# Fitting an antibody around a glycine tail

A glycine with no residue after it is the most distinctive feature of this site. It ends the Gly-Gly-Gly tail of the target, the molybdopterin synthase sulfur carrier subunit from a Planctomycetaceae bacterium. The binder is an antibody Fv. All structures and binding outcomes here are computer predictions, not measurements.

Target sequence: MEKSQRQKSAMPTRLLWEPSNGEPVRSSWAMQITVKLMGFLKEKTPPGNTITLVDPTTVEELLNALDVPSELVQVTTINGSFEQDRSRQLADGDELSVIPPVGGG

Starting design: VH: EVKLVESGGGLVKPGGSLKLSCAASGFTLDDYLMSWVRQTPEKRLEWVATIFPVVNVTYSLDSVKGRFTFFRDNARNTLYLQMSSLRSEDTAMYFCSRGDLDTYDVYWGQGTLVTVSS VL: DVLMTQTPLSLPVGLGDQASISCRSSQSLVLYEGINSLEWYLQKPGQSPKLLIYKASNRDSGVPDRFSGSGSGTDFTLKISRVEAEDLGVYYCFQGLVLPKTFGGGTKLEIK

The predicted pose of the binder on its target:
Amino acid sequence: MEKSQRQKSAMPTRLLWEPSNGEPVRSSWAMQITVKLMGFLKEKTPPGNTITLVDPTTVEELLNALDVPSELVQVTTINGSFEQDRSRQLADGDELSVIPPVGGG
Amino acid sequence: EVKLVESGGGLVKPGGSLKLSCAASGFTLDDYLMSWVRQTPEKRLEWVATIFPVVNVTYSLDSVKGRFTFFRDNARNTLYLQMSSLRSEDTAMYFCSRGDLDTYDVYWGQGTLVTVSS
Amino acid sequence: DVLMTQTPLSLPVGLGDQASISCRSSQSLVLYEGINSLEWYLQKPGQSPKLLIYKASNRDSGVPDRFSGSGSGTDFTLKISRVEAEDLGVYYCFQGLVLPKTFGGGTKLEIK
Repeated sequence: MEKSQRQKSAMPTRLLWEPSNGEPVRSSWAMQITVKLMGFLKEKTPPGNTITLVDPTTVEELLNALDVPSELVQVTTINGSFEQDRSRQLADGDELSVIPPVGGG
Repeated sequence: EVKLVESGGGLVKPGGSLKLSCAASGFTLDDYLMSWVRQTPEKRLEWVATIFPVVNVTYSLDSVKGRFTFFRDNARNTLYLQMSSLRSEDTAMYFCSRGDLDTYDVYWGQGTLVTVSS
Repeated sequence: DVLMTQTPLSLPVGLGDQASISCRSSQSLVLYEGINSLEWYLQKPGQSPKLLIYKASNRDSGVPDRFSGSGSGTDFTLKISRVEAEDLGVYYCFQGLVLPKTFGGGTKLEIK
């Protein structure tokens, strides 16, 4: 067992030392994403404005998990920056914002 | 009271440049969808661009990409349209409009006339 | 691009008559759960366009109940039950669902 008691960063626990139960290992591979769904998409917002998914997860997979069809997505941002590539992998603690198609001129 | 006032239109030769302004009052620009819409001499309405709230993301007509630059000045509460490489087909009354994702309210300014002619 | 076709191009009416304006889109405008992303605007002479109807059938605040919007998918209608002089101008349908956003060609409502 080479894990240091002062290890400050997560290491892939499922690979090295966790029992076959996998519960702590799955927690180590889980990521939490903050979501901001705008306009009529607000009704699809998860409790606490967060969703927990398996690492790695793409923008597209997150949108599918929220039941947000691609035609309802006009703008996405990750951490305030415009993102058009839905295959982009998300990281733990990312904030995803979604703006639907809008009328009004 | 929500108000939008466009300015900066005028007569310009093909290849020329103009900067249009849309001064907003009664609301904060950054909270709303802001758009430019133009009306041709034939009275056709043509959407030009939408500038999204919070982030500075702009979608625009392909025909104006690379020639028109859209930006928001929050300190002046004013939306700008910098036009360059103007063509005769850009001749129009230019309106700005405010859209609301939640209420669907829409407000238009009175427009500013751009004439591109030799 | 979504083509928005309005008919008729010109609609002469008598005061008090019913008027009916059609808008057809080249693609479905159903946004979500039966909501249609279709708007109607009126531009009176010398004025900017003003919103009349949003989501195909909802009147904007202050719009008289003689205006009604209907339709779904690709076929939409604006009806005016009793035309008044203040209703004269050019009517435009509009979709903002698919970029580029597009307007219909307009229908001029005018007195016979």

The prefixes H: and L: mark the antibody's heavy and light chains, each numbered sequentially, and unprefixed residues belong to the target. Each variant is compared with the parent sequence, meaning the best design so far.

At the start, both chains surround the tail, from Val102 to Gly105. CDR-H2 covers a strand surface that includes Val75 and Ile99, while CDR-L1 meets Phe40, Leu72 and Pro101.

## Variant 1

Problem: What does H:P53V + L:Y32L do in CDR-H2 and CDR-L1?

Solution: It is predicted to improve binding and becomes the parent sequence. L:Leu32 keeps the tyrosine's contact with Leu72 but gives up Phe40. Position H:53 makes no lasting contact as either residue, yet H:Val54 and H:Val55 now reach Met38, and H:Val55 also meets Ile99. Removing proline may let the loop settle against these hydrophobic side chains, although neither substitution is tested alone.

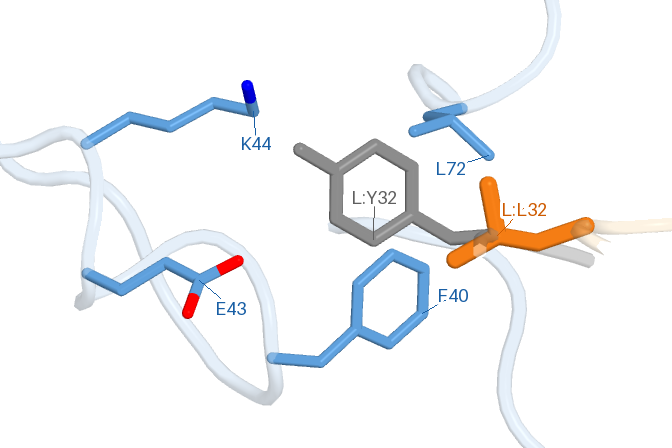
L:Y32L near Phe40 and Leu72, with the old side chain gray, the new one orange and target residues blue. Dashes in these pictures mark polar contacts in a single prediction; a bond that most other predictions lack is treated as absent in the text.

## Variant 2

Problem: How does H:L101I + L:L99G, changing both CDR3 loops, fare?

Solution: It ranks worse. H:Ile101 adds Ile99 and Val102 to the leucine's contact with Met38, but L:Gly99 has no side chain to rest against Gln74. H:Val54 and H:Val55 also lose Met38, which may outweigh the gains.

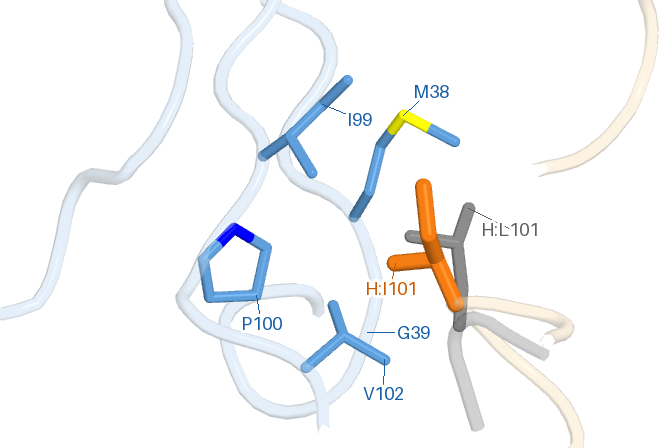
H:L101I beside Met38, Ile99 and Val102.

## Variant 3

Problem: H:D102R + L:L31F reverses a charge in CDR-H3 and adds a ring to CDR-L1. What follows?

Solution: The pair is predicted to impair binding. H:Asp102 forms a salt bridge with Lys42, whereas arginine only grazes Gly39 and Lys42 and brings like charges together. L:Phe31 retains the leucine's partners, Phe40, Leu72 and Pro101, so the charge reversal is the likelier cause.

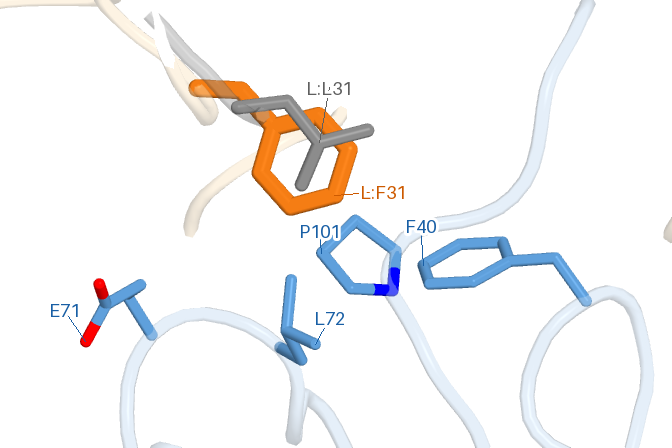
L:L31F among Phe40, Leu72 and Pro101.

## Variant 4

Problem: What is the effect of H:V55P + H:Y104F, in CDR-H2 and CDR-H3?

Solution: This variant ranks worse. H:Val55 lies against Met38, Thr77 and Ile99, but proline meets only Ser97, and neighboring H:Val54 loses Met38 too. H:Phe104 drops the tyrosine's contact with Gly103. Proline's constrained backbone may pull CDR-H2 off its hydrophobic patch.

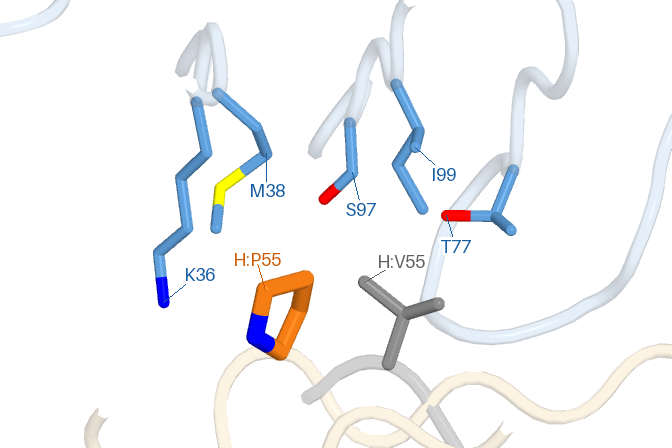
H:V55P with Met38, Thr77, Ser97 and Ile99.

## Variant 5

Problem: How do the larger side chains of H:V54M + L:L31Y fare in CDR-H2 and CDR-L1?

Solution: Predicted binding is about unchanged, and the parent sequence stays. H:Met54 touches Met38 as valine does. L:Tyr31 keeps Phe40 and Leu72 but loses Pro101. The H:Asp102 salt bridge also disappears, suggesting that it is dispensable in some settings.

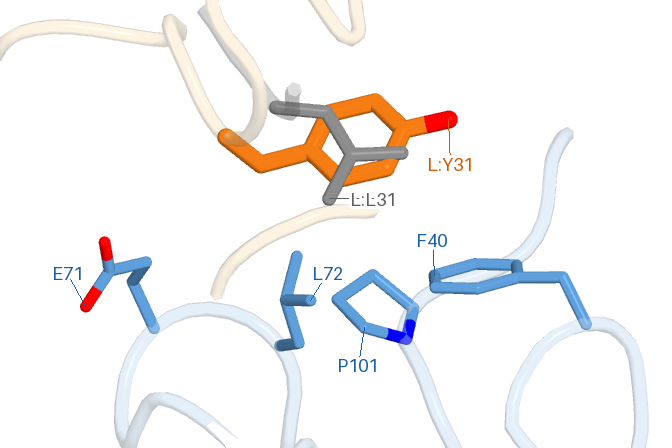
L:L31Y near Phe40, Leu72 and Pro101.

## Variant 6

Problem: What happens with H:F52M + H:V57A, both in CDR-H2?

Solution: Binding is predicted to suffer. H:Met52 keeps Ile99 but loses the phenylalanine's contact with Val75. H:Ala57 merely brushes Thr77, where valine covers Thr77 and Phe82. This exposed strand surface probably needs more hydrophobic bulk than the pair supplies.

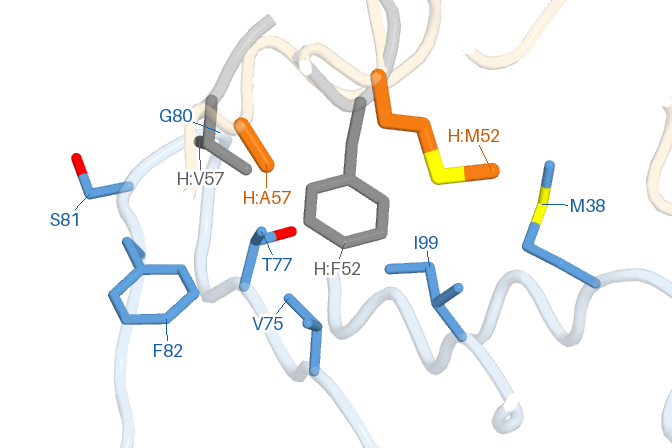
H:F52M + H:V57A facing Val75, Thr77, Phe82 and Ile99.

## Variant 7

Problem: How does H:L101I + L:V98I, a conservative change in each CDR3, compare?

Solution: It ranks worse. L:Ile98 loses the valine's faint contact with Gln74. H:Ile101 again reaches Met38, Ile99 and Val102, and H:Val55 again loses Met38. The repetition suggests that branching close to the backbone at H:101 disturbs neighboring packing, though both tests include a second substitution.

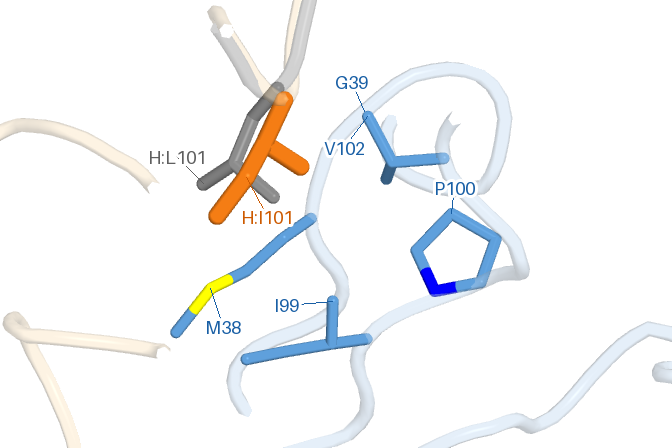
H:L101I with Met38, Ile99, Pro100 and Val102.

## Variant 8

Problem: What does H:G99S + L:L31I do in CDR-H3 and CDR-L1?

Solution: It is predicted to impair binding. H:Ser99 hydrogen-bonds to the Gly103 backbone, where glycine only skims Gly105. However, L:Ile31 keeps just Phe40, losing Leu72 and Pro101. Isoleucine has the same volume as leucine, so its shape may be the difficulty.

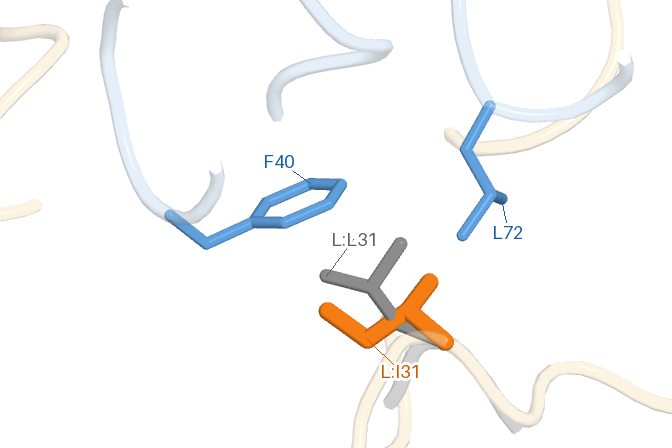
L:L31I near Phe40 and Leu72, with the old binder superimposed on the new pose.

## Variant 9

Problem: Where does H:Y59A + H:G99S, in CDR-H2 and CDR-H3, rank?

Solution: It ranks level with the parent sequence, which is retained. H:Ala59 gives up the tyrosine's contact with Phe82. H:Ser99 again bonds to Gly103, and L:Lys101 gains a hydrogen bond to the Gly104 backbone. These changes may cancel, or each may matter little. Serine's tolerance here casts more suspicion on L:L31I in variant 8.

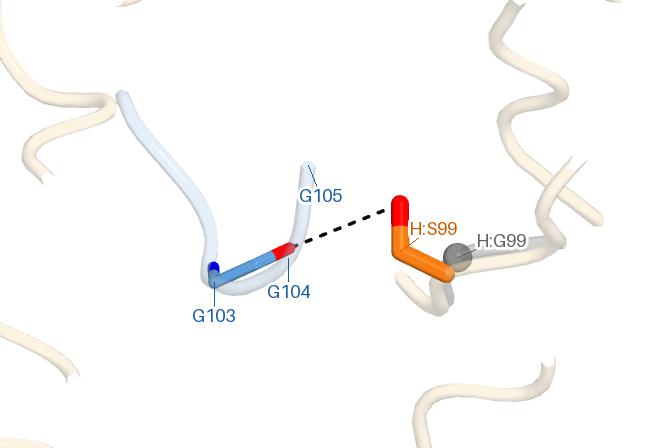
H:G99S beside Gly103, Gly104 and Gly105.

## Variant 10

Problem: H:Y104S + L:G96S places a serine in each CDR3. What results?

Solution: The variant ranks better and becomes the parent sequence. H:Ser104 gives up the tyrosine's contact with Gly103, while L:Ser96 keeps the glycine's backbone hydrogen bond to Gln74. The gains lie elsewhere: framework residue H:Val37 meets Gly105, and L:Lys101 bonds to the Gly104 backbone. The tail may sit more snugly, but either serine could be responsible.

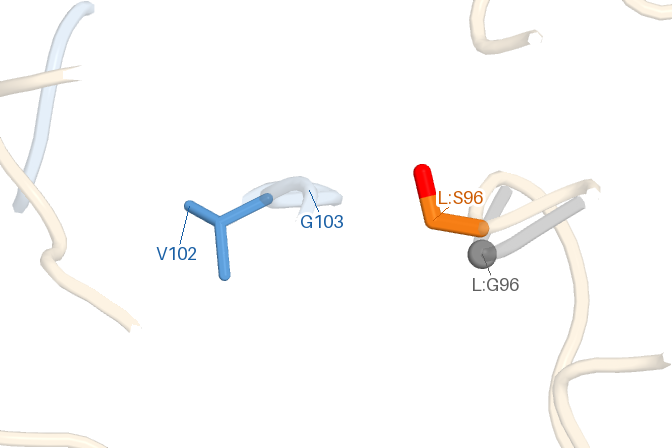
L:G96S next to Val102 and Gly103.

## Variant 11

Problem: What comes of H:L29F + L:S96G, changing CDR-H1 and restoring glycine in CDR-L3?

Solution: It ranks far worse. L:Gly96 loses the backbone bond to Gln74 and only brushes Pro101 and Val102. Position H:29 stays away from the target as either residue. Glycine at L:96 makes that bond in the earlier parent sequence, so the reversion alone is an incomplete explanation. The bulkier H:Phe29 may distort its own loop.

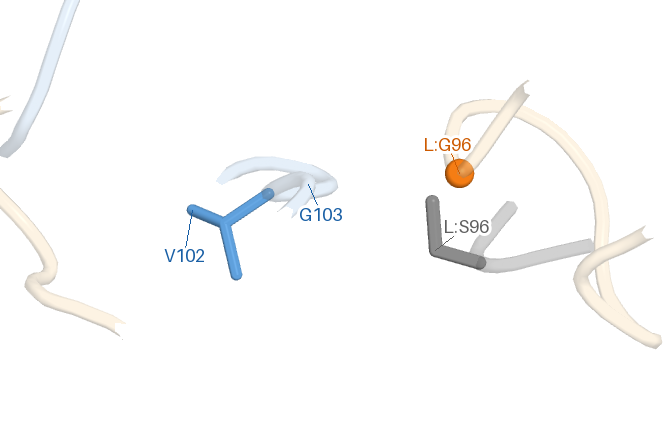
L:S96G beside Val102 and Gly103.

## Variant 12

Problem: How does CDR-L3 respond to L:S96R + L:L97Y?

Solution: Predicted binding weakens. Both positions keep their backbone bonds to Gln74. L:Arg96 also lies along the tail and bonds to the Val102 and Gly103 backbone, while L:Tyr97 keeps Pro101 and adds Glu71. Meanwhile H:Val37 loses Gly105, H:Val106 loses Gly104 and the Lys42 salt bridge breaks. Arginine may be displacing the tail even as it touches more of it.

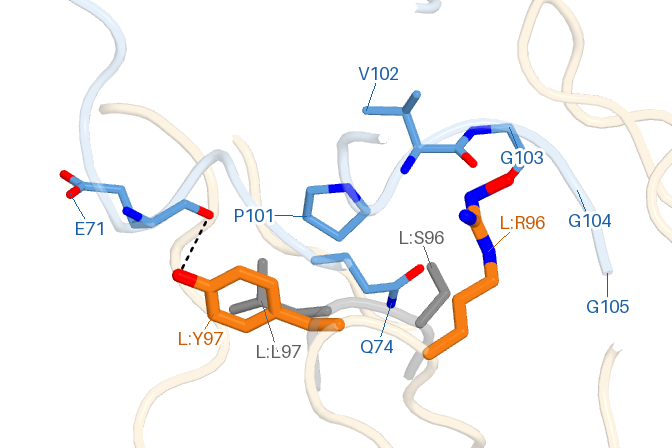
L:S96R + L:L97Y with Glu71, Gln74 and the stretch from Pro101 to Gly105.

## Variant 13

Problem: What is expected of H:V55I + H:G99R, in CDR-H2 and CDR-H3?

Solution: It is predicted to impair binding severely. H:Ile55 keeps Ile99 but trades Met38 and Thr77 for Ser97. H:Arg99 contacts Gly103 and Gly104, which the glycine leaves untouched, and bonds to the Gly103 backbone. H:Leu101 loses Met38 and H:Val106 loses Gly104. Serine makes a similar bond in variant 9 with no overall penalty, so arginine's bulk or charge is suspect, along with the shift at H:55.

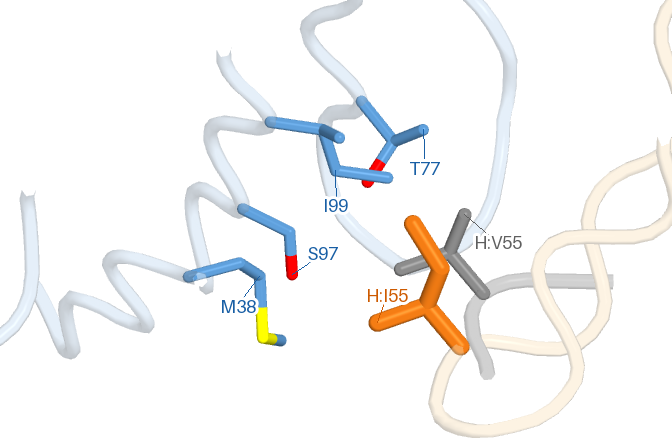
H:V55I near Met38, Thr77, Ser97 and Ile99.

## Variant 14

Problem: How does L:L31W + L:L99N fare in CDR-L1 and CDR-L3?

Solution: This pair ranks far worse. L:Trp31 keeps all the leucine's partners and adds Pro100, but polar L:Asn99 hardly reaches Gln74. L:Phe94 and L:Lys101 both lose Gly104. The large ring may shift the tail, and losing leucine at L:99 may also be costly, as variant 2 hints.

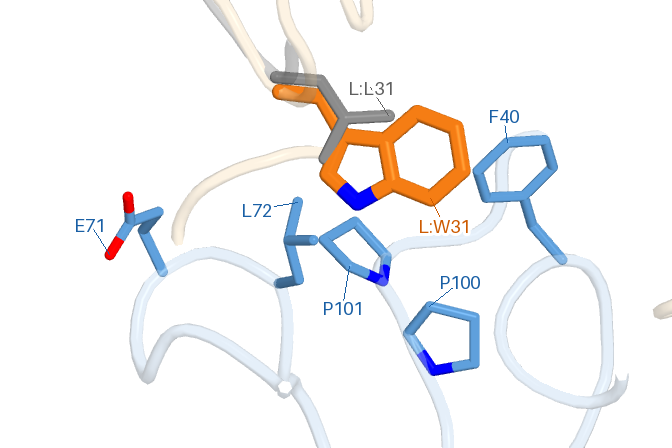
L:L31W among Phe40, Leu72, Pro100 and Pro101.

## Variant 15

Problem: What does H:M34I + H:T58S do in CDR-H1 and CDR-H2?

Solution: It is predicted to improve binding and becomes the parent sequence. Neither position holds a contact with the target before or after, so contacts do not explain the gain. Both adjoin residues that do touch it, and they may subtly adjust how those are presented.

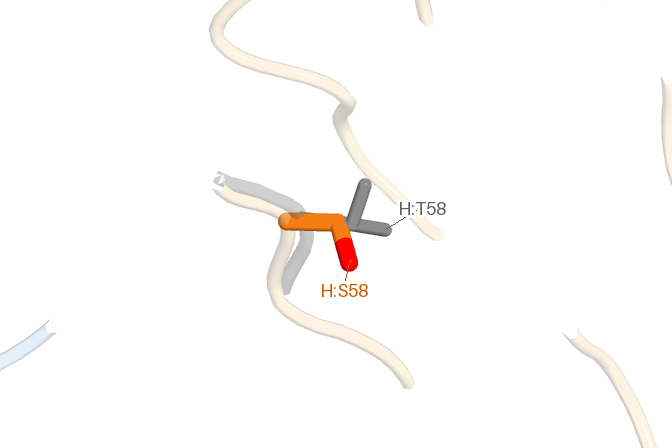
H:T58S, with no target residue close enough to be drawn.

## Variant 16

Problem: What happens when L:F94E + L:S96A is made in CDR-L3?

Solution: The ranking holds about steady, so the parent sequence stays. L:Glu94 loses the phenylalanine's contact with Gly104 but keeps Gly105 and hydrogen-bonds to its backbone. L:Ala96 preserves the backbone bond to Gln74, which needs no hydroxyl. Polar contact with the tail may compensate for the lost ring.

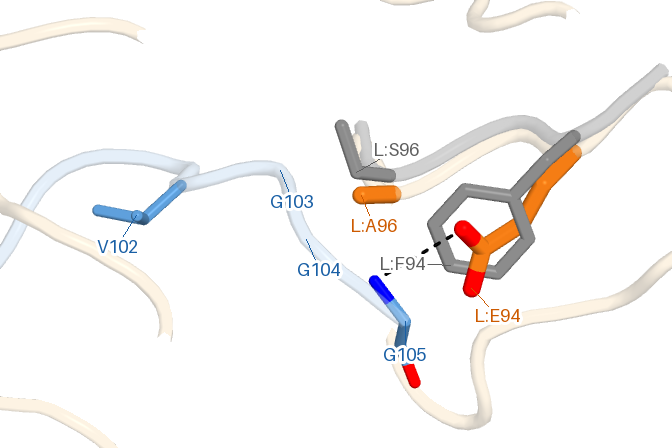
L:F94E + L:S96A along Val102, Gly103, Gly104 and Gly105.

## Variant 17

Problem: H:Y59K + H:V106K adds a lysine to both CDR-H2 and CDR-H3. How does it compare?

Solution: A large loss of binding is predicted. H:Lys59 keeps the tyrosine's contact with Phe82 and adds Val75, while H:Lys106 loses the valine's contact with Gly104. L:Ser96 also loses its bond to Gln74. Alanine is tolerated at H:59 in variant 9, so the likelier causes are charge against a hydrophobic surface or lost support for the tail.

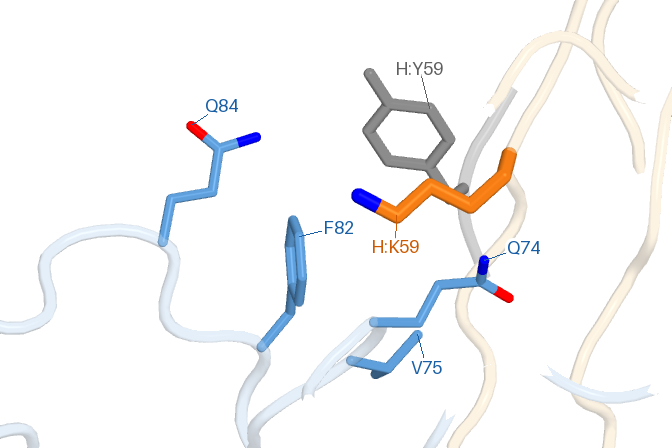
H:Y59K near Gln74, Val75 and Phe82.

## Variant 18

Problem: What is the outcome of H:L33Y + L:L97Y, in CDR-H1 and CDR-L3?

Solution: It ranks worse. H:Tyr33 keeps the leucine's contact with Val102 and adds a bond to the Gly103 backbone. L:Tyr97 retains Pro101 but loses the backbone bond to Gln74, and H:Val55 leaves Thr77 and Ile99. The larger rings may nudge the target out of position.

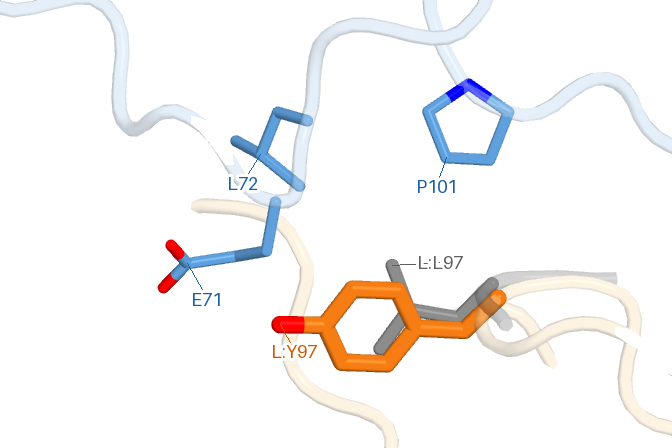
L:L97Y near Glu71, Leu72 and Pro101, with the old binder superimposed on the new pose.

## The resulting design

Variant 15 is the best overall, carrying H:M34I + H:P53V + H:T58S + H:Y104S + L:Y32L + L:G96S. It ranks far better than the starting design, and its interface is predicted with confidence.

Final sequence: VH: EVKLVESGGGLVKPGGSLKLSCAASGFTLDDYLISWVRQTPEKRLEWVATIFVVVNVSYSLDSVKGRFTFFRDNARNTLYLQMSSLRSEDTAMYFCSRGDLDTSDVYWGQGTLVTVSS VL: DVLMTQTPLSLPVGLGDQASISCRSSQSLVLLEGINSLEWYLQKPGQSPKLLIYKASNRDSGVPDRFSGSGSGTDFTLKISRVEAEDLGVYYCFQSLVLPKTFGGGTKLEIK

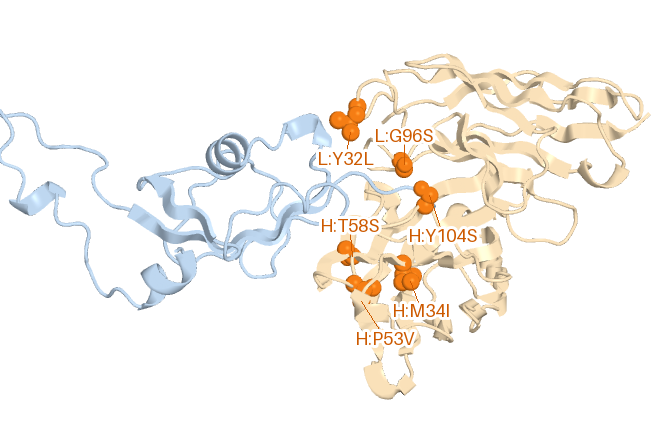
The final complex, with the target pale blue, the binder pale orange and side chains that differ from the start shown as orange spheres.

## What the target wants

The predictions favor a close fit around the tail, whose glycines offer only backbone. H:Ser35, L:Glu39 and L:Lys101 supply hydrogen bonds, while H:Leu33, H:Val37, H:Val106 and L:Phe94 provide nonpolar walls. Small residues suit H:99 and L:96, with serine or alanine preferred at the latter.

Beyond the tail, they favor hydrophobic cover. H:Phe52, H:Val54, H:Val55, H:Val57 and H:Leu101 together span Met38, Val75, Thr77, Phe82 and Ile99. Leucines at L:31, L:32 and L:97 suit Phe40, Leu72 and Pro101. CDR-L3 holds Gln74 through its backbone and L:Leu99, and acidic H:Asp102 complements Lys42.

The predictions disfavor arginine or lysine introduced beside the tail, a positive charge facing Lys42, replacement of H:Val55, and isoleucine at H:101 or L:31. Because the substitutions come in pairs, each of these preferences is an inference. Extra contacts alone are a poor guide here, since the favored variants use modest side chains that appear to let the existing interface settle.